The surface covered by this nanobody runs across a helix and the neighbouring strands of its target, the acetolactate synthase small subunit from Gallaecimonas. Every structure here is a computer model, and every binding outcome is a prediction drawn from such models rather than a measurement.

Target sequence: MTESTLYITLRPAPAALERLLRLVRHRGFQLTQVQWHPQGVRLSVKHEHPLSHLTRQLEKLADVVSLTEEAV

Starting nanobody: EVQLVESGGGLVQPGGSLRLSCAASDYISDDPLTGWYRQAPGKGREFVAAIFRDGVTVYADSVKGRFTISRDNSKNTVYLQMNSLRAEDTAVYYCAATDLDDDLRKYWGQGTQVTVSS

Here is the predicted structure of the unmutated complex.
């Protein structure tokens, strides 16, 4: 099980955070840390599936402006 | 129908502490996200903190390190411990619970006033 950290820039929209978090959890990625700010969110997930399976789905969200994987 | 009831607001001096409680009247969801928003006069409602059923927490940058969210499953209650309060924390604090399994249905409390003033 691998842990990855993403920084995701979000459009200011109602429920954008909730939609993002629901997608992550429904795709079987385990959230471990989430930090929100008005321009976006920094989150960490534990996963067995390749991270690209999650990031491709996140990039399809209308709320997502950009997404960056952070090295730790 | 689920009702959320907030308590614990009040008047406090800068640097002080308050603990807010949010009790749910009934079952919300298998995967609820419960937390707090706040609204200062003349401003929009701002996210503060939330907690998942499994205990994972989410904090806004503006409160991280000062506020702590927690949950007591035996009481169906979520708490917000607010430390090191500042004047800019003055707002009406609303409890909200989002059903992540049911099309993001959201339940709101009535709000509790927090005032930080010397």

Residues are numbered sequentially along each chain, not by an antibody scheme. All substitutions are in the binder, and each variant is compared with the parent sequence, the best design up to that point.

## Position 104

Q: What does L to Y at position 104, in CDR3, do?

A: It is predicted to impair binding. The binder's L104 rests against target E18, R19 and R22 on the helix, while the variant has no reliable placement. Tyrosine's rigid ring may fit these long side chains less well.

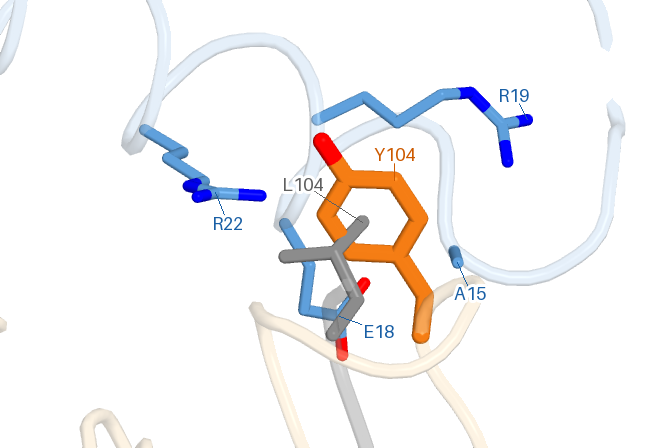
L to Y at position 104 beside target E18, R19 and R22, with the old side chain gray, the new one orange and target residues blue. Only one of the repeated predictions is pictured each time, with dashes for its possible hydrogen bonds; the description keeps to bonds found in a majority of the models.

## Position 31

Q: How does D to Y at position 31, in CDR1, fare?

A: Predicted binding is much weaker. The binder's D31 forms a salt bridge with target R25, and the variant cannot be docked with confidence. Losing the negative charge is a likely cause.

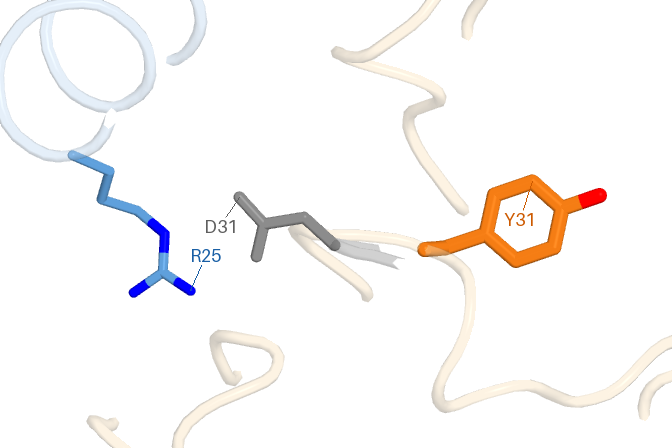
D to Y at position 31 near target R25, overlaid on the parent's pose.

## Position 59

Q: What about Y to I at position 59, in CDR2?

A: This is predicted to improve binding greatly, and the variant becomes the parent sequence. The binder's Y59 makes a backbone-to-backbone hydrogen bond with target W36; I59 keeps it and also bonds to the backbone of V34. Branched isoleucine favors an extended chain, which may align it with the target's strand.

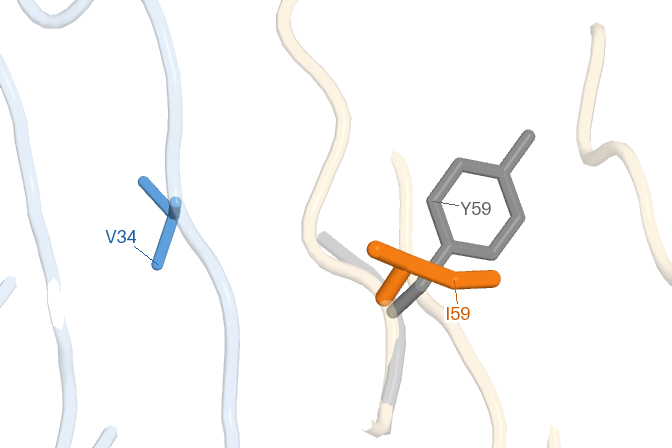
Y to I at position 59, with target V34.

## Positions 57, 98 and 106

Q: What follows from T to E at position 57 in CDR2, with T to F at position 98 and K to Q at position 106 in CDR3?

A: The set is predicted to be helpful, and all three carry forward. Binder residue 57 only grazes target V34 either way, and F98 lies against target E18 as threonine did. Q106 gives up a salt bridge with E18 and just brushes target A15, while the binder's L100 gains a backbone hydrogen bond to target R22. No single substitution can take the credit.

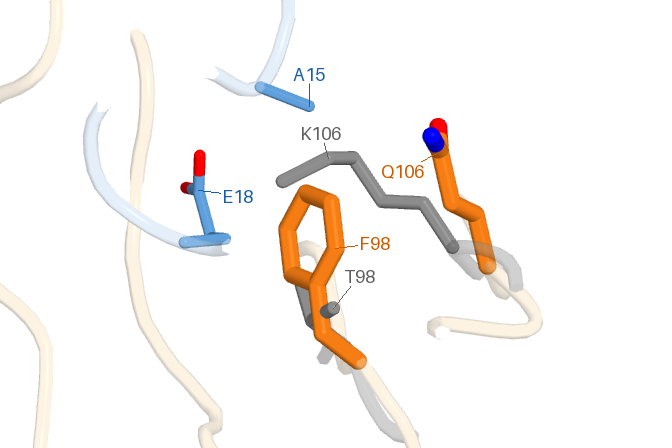
T to F at position 98 and K to Q at position 106, with target A15 and E18.

## Position 58

Q: What is the effect of V to S at position 58, in CDR2?

A: The variant is far less likely to bind, by the model. The binder's V58 packs against target V34, and with serine no dependable complex emerges. A small polar group probably covers this greasy spot poorly.

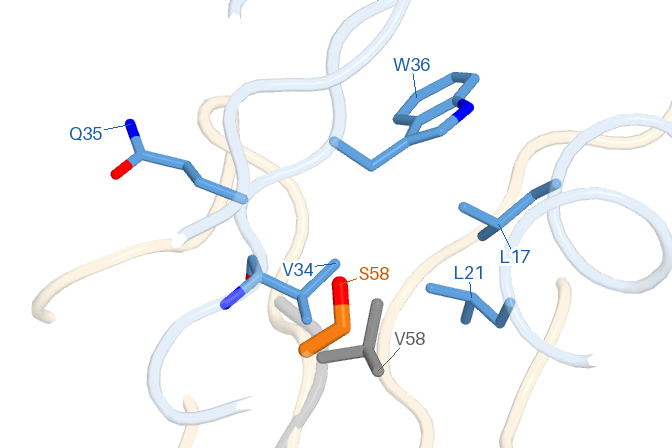
V to S at position 58, overlaid on the parent's pose near target L17, L21 and V34.

## Position 52

Q: How does F to N at position 52, in CDR2, turn out?

A: It is predicted to be very harmful. The binder's F52 lies across target L21, R25 and L31, whereas the variant's position is uncertain. Asparagine presumably lacks the broad nonpolar face that this patch needs.

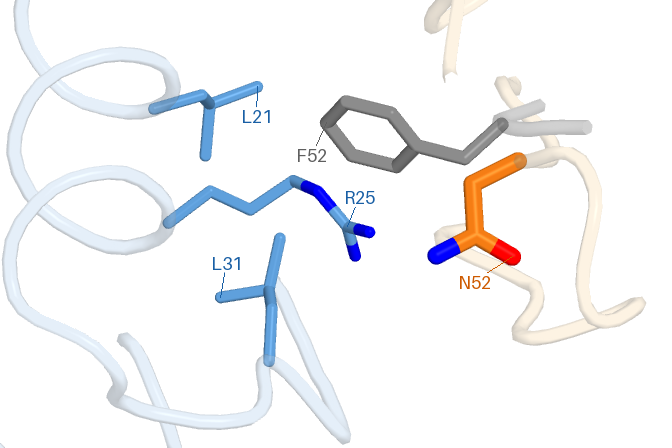
F to N at position 52, with target L21, R25 and L31.

## Positions 31, 57 and 104

Q: What happens with D to Q at position 31, E to P at position 57 and L to E at position 104, one in each CDR?

A: Predicted binding falls sharply. The binder's salt bridge to target R25 fades to a glancing touch from Q31, and P57 loses the light contact with target V34. E104 only skims target R19, where leucine packed against E18, R19 and R22. Any of these losses could contribute.

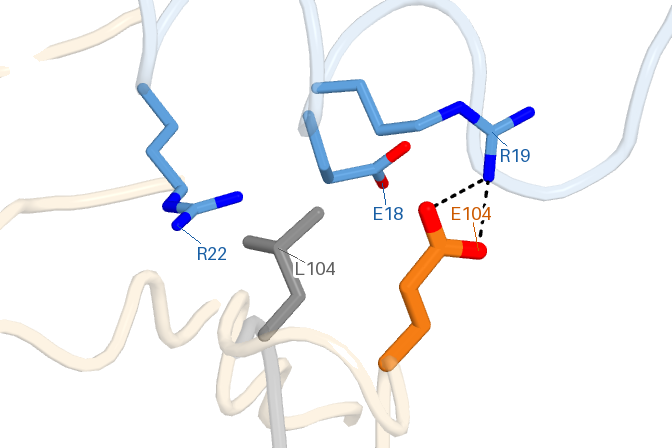
L to E at position 104, with target E18, R19 and R22.

## Position 98

Q: What does F to L at position 98, in CDR3, do?

A: It is predicted to impair binding severely. The binder's F98 sits against target E18, but the leucine variant finds no convincing fit. The flat ring may matter in this parent, although threonine also reaches E18 in the starting design, so the contact alone is no explanation.

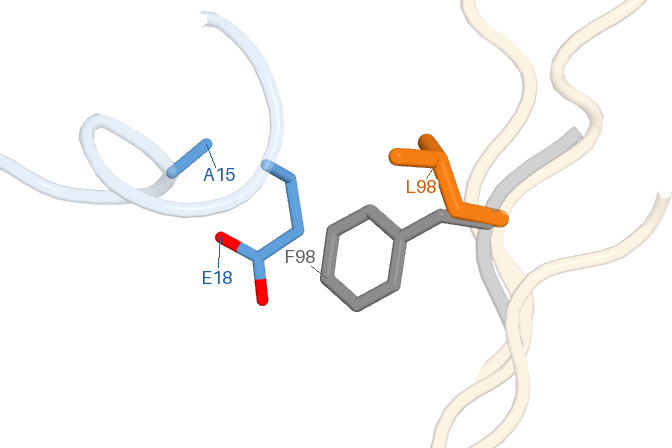
F to L at position 98, overlaid on the parent's pose near target A15 and E18.

## Positions 31, 59 and 100

Q: What comes of D to L at position 31, I to P at position 59 and L to A at position 100, across the CDRs?

A: Binding is much less likely, by the model, and no trustworthy arrangement appears. Leucine cannot keep the salt bridge to target R25, and proline lacks the backbone NH useful for pairing along target V34 and W36. The binder's L100 packs on target R22 and hydrogen bonds through its backbone to R22 and H26; alanine offers less to pack with. These possible causes cannot be separated.

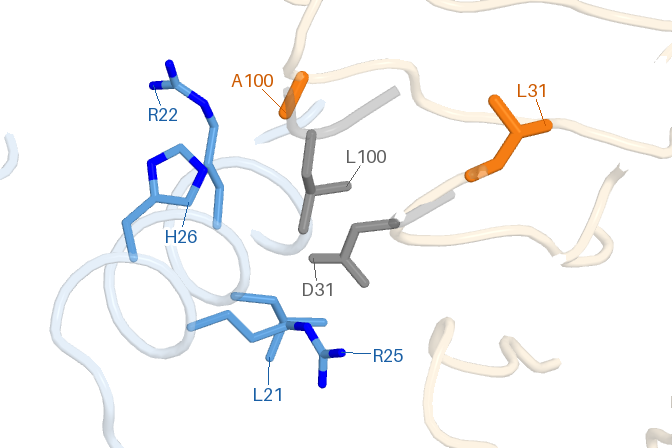
L to A at position 100 and D to L at position 31, overlaid on the parent's pose near target R22, R25 and H26.

## Position 33

Q: And L to K at position 33, in CDR1?

A: Predicted binding is far weaker. The binder's L33 only lightly touches target E18 and L21, yet the variant has no clear docking position. A charge may be unwelcome beside L21, or may disturb the binder's own loop.

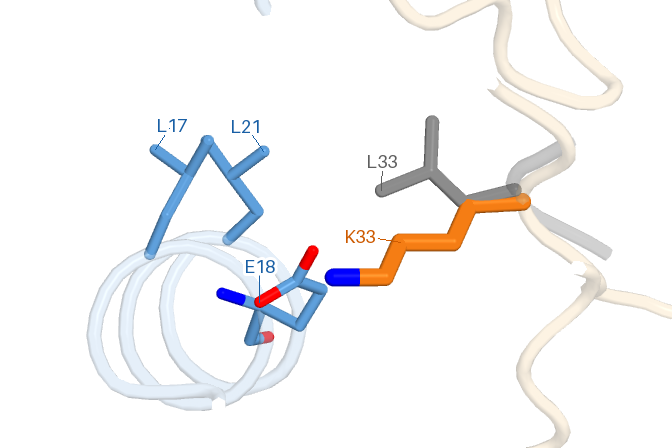
L to K at position 33, overlaid on the parent's pose near target L17, E18 and L21.

## Another residue at position 52

Q: How does F to E at position 52 fare?

A: It is predicted to be strongly harmful. Glutamate could in principle pair with target R25, but the model cannot settle on a complex. As with asparagine, losing the ring's cover over target L21 and L31 seems the likely reason.

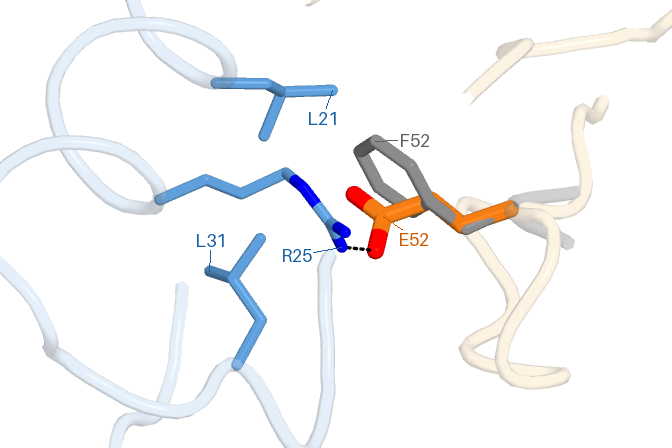
F to E at position 52, with target L21, R25 and L31.

## Positions 33, 59 and 103

Q: What results from L to M at position 33, I to N at position 59 and D to I at position 103, in CDR3?

A: Together they are predicted to impair binding greatly. The binder's M33 and I103 both gain packing on target E18, but N59 keeps only the backbone bond to target W36, losing V34. Binder L104 also leaves target E18 and R19, and framework E46 leaves W36. The losses apparently outweigh the gains.

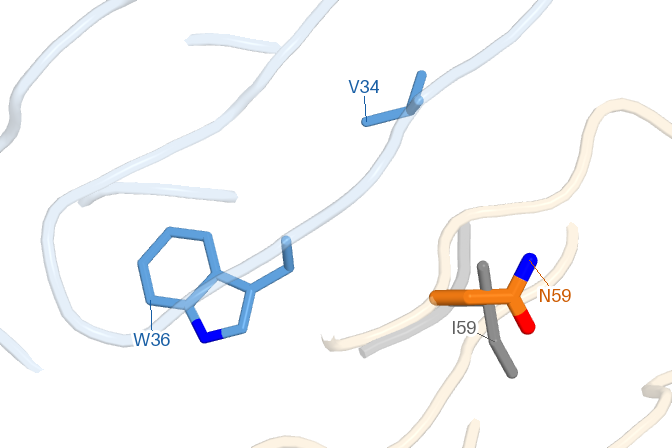
I to N at position 59, with target V34 and W36.

## Positions 59, 103 and 104

Q: What about I to Y at position 59, D to T at position 103 and L to N at position 104?

A: Predicted binding drops steeply, and the variant's placement is unreliable. The binder's D103 has no lasting target contact to lose, but tyrosine undoes the earlier helpful substitution, and asparagine replaces the leucine lying on the target helix. Both are plausible contributors.

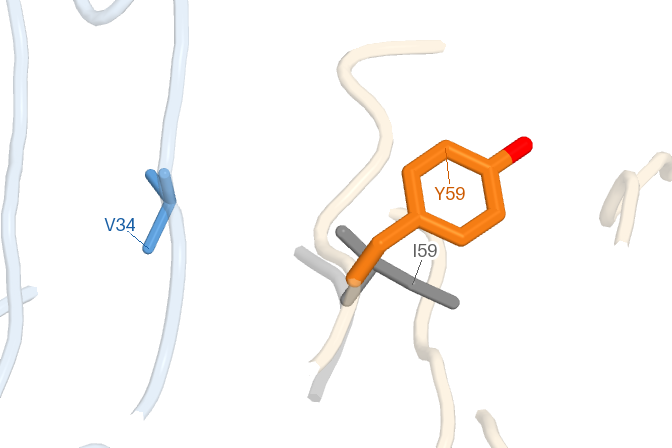
I to Y at position 59, with target V34.

## Another residue at position 58

Q: What does V to F at position 58 do?

A: The variant is much less likely to bind, by the model. Valine's contact with target V34 gives way to an unresolved complex. Given the serine result, this site appears to select for size as well as nonpolar character.

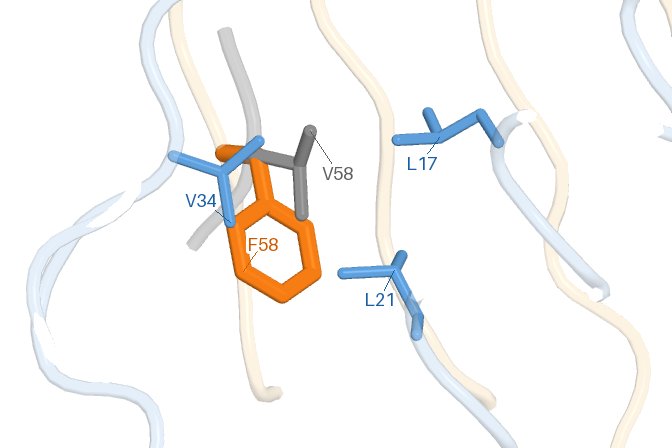
V to F at position 58, with target L17, L21 and V34.

## Position 103

Q: How does D to L at position 103 fare alone?

A: It is predicted to be very harmful, leaving no credible docked structure. The binder's D103 makes no consistent contact with the target, so contacts do not explain this. It may help shape CDR3.

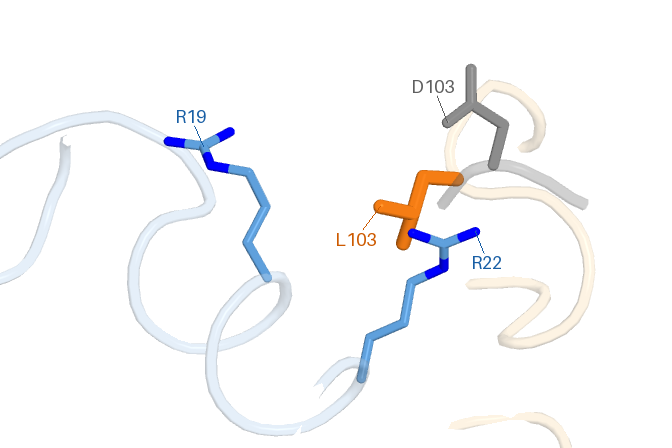
D to L at position 103, overlaid on the parent's pose near target R19 and R22.

## Position 32

Q: What is the effect of P to S at position 32, in CDR1?

A: Predicted binding is stronger, and serine joins the parent sequence. Neither residue touches the target steadily, so the gain is presumably indirect, perhaps from a more flexible loop beside the binder's D31.

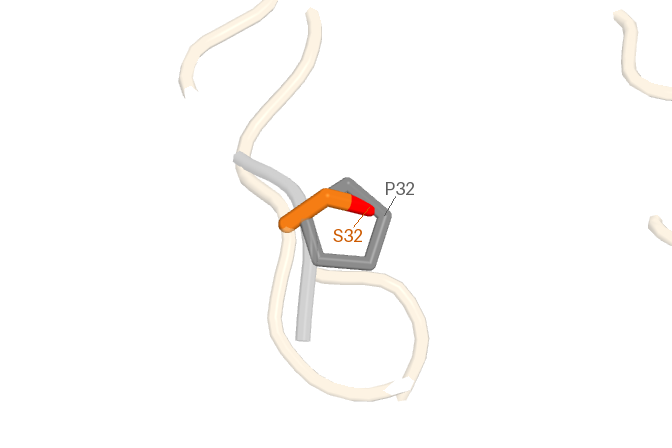
P to S at position 32, with no target residue close enough to draw.

## Position 56

Q: What happens with V to R at position 56, in CDR2?

A: It is predicted to impair binding badly. The binder's V56 nestles against target L31, while the variant cannot be placed with any certainty. A long, charged side chain probably suits this nonpolar contact poorly.

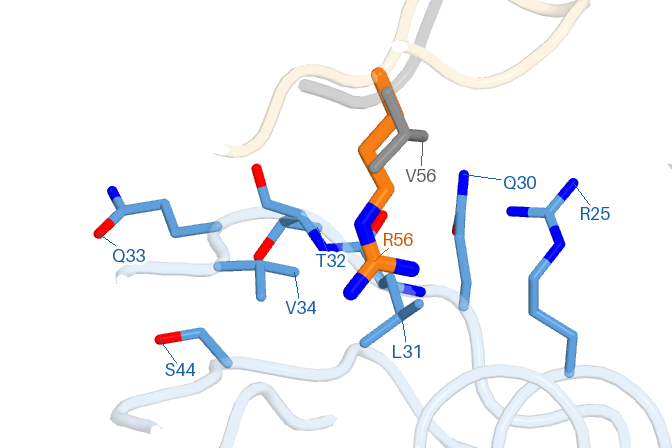
V to R at position 56, overlaid on the parent's pose near target R25, L31 and V34.

## The resulting design

The best design carries P to S at position 32, T to E at position 57, Y to I at position 59, T to F at position 98 and K to Q at position 106. Its predicted binding is far stronger than the starting nanobody's, and its interface is modelled with confidence.

Final nanobody: EVQLVESGGGLVQPGGSLRLSCAASDYISDDSLTGWYRQAPGKGREFVAAIFRDGVEVIADSVKGRFTISRDNSKNTVYLQMNSLRAEDTAVYYCAAFDLDDDLRQYWGQGTQVTVSS

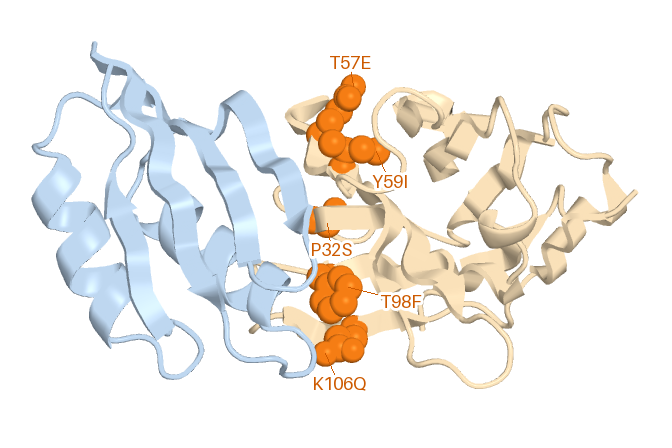
The final complex, with the target pale blue, the binder pale orange and side chains that differ from the start as orange spheres.

## What this target wants

The predictions favor a nonpolar core in CDR2: an aromatic ring at binder position 52 over target L21, R25 and L31, and compact valines at 56 and 58 against L31, L21 and V34. Isoleucine is preferred at 59, where the backbone pairs with target V34 and W36.

Along the target helix, they favor binder D31 paired with R25, F98 against E18, L100 against R22, and L104 across E18, R19 and R22. Other modelled contacts are never varied: binder D54 with R25, Y37 with E18, and framework E46, F47, A60, D61 and K64 around target Q35 and W36.

The models argue against polar side chains at 52, 56 or 58, extra bulk at 58 or 104, leucine at 98, lysine at 33, and losing the acid at 31. They also favor keeping D103 and using serine at 32, although neither holds a steady contact with the target.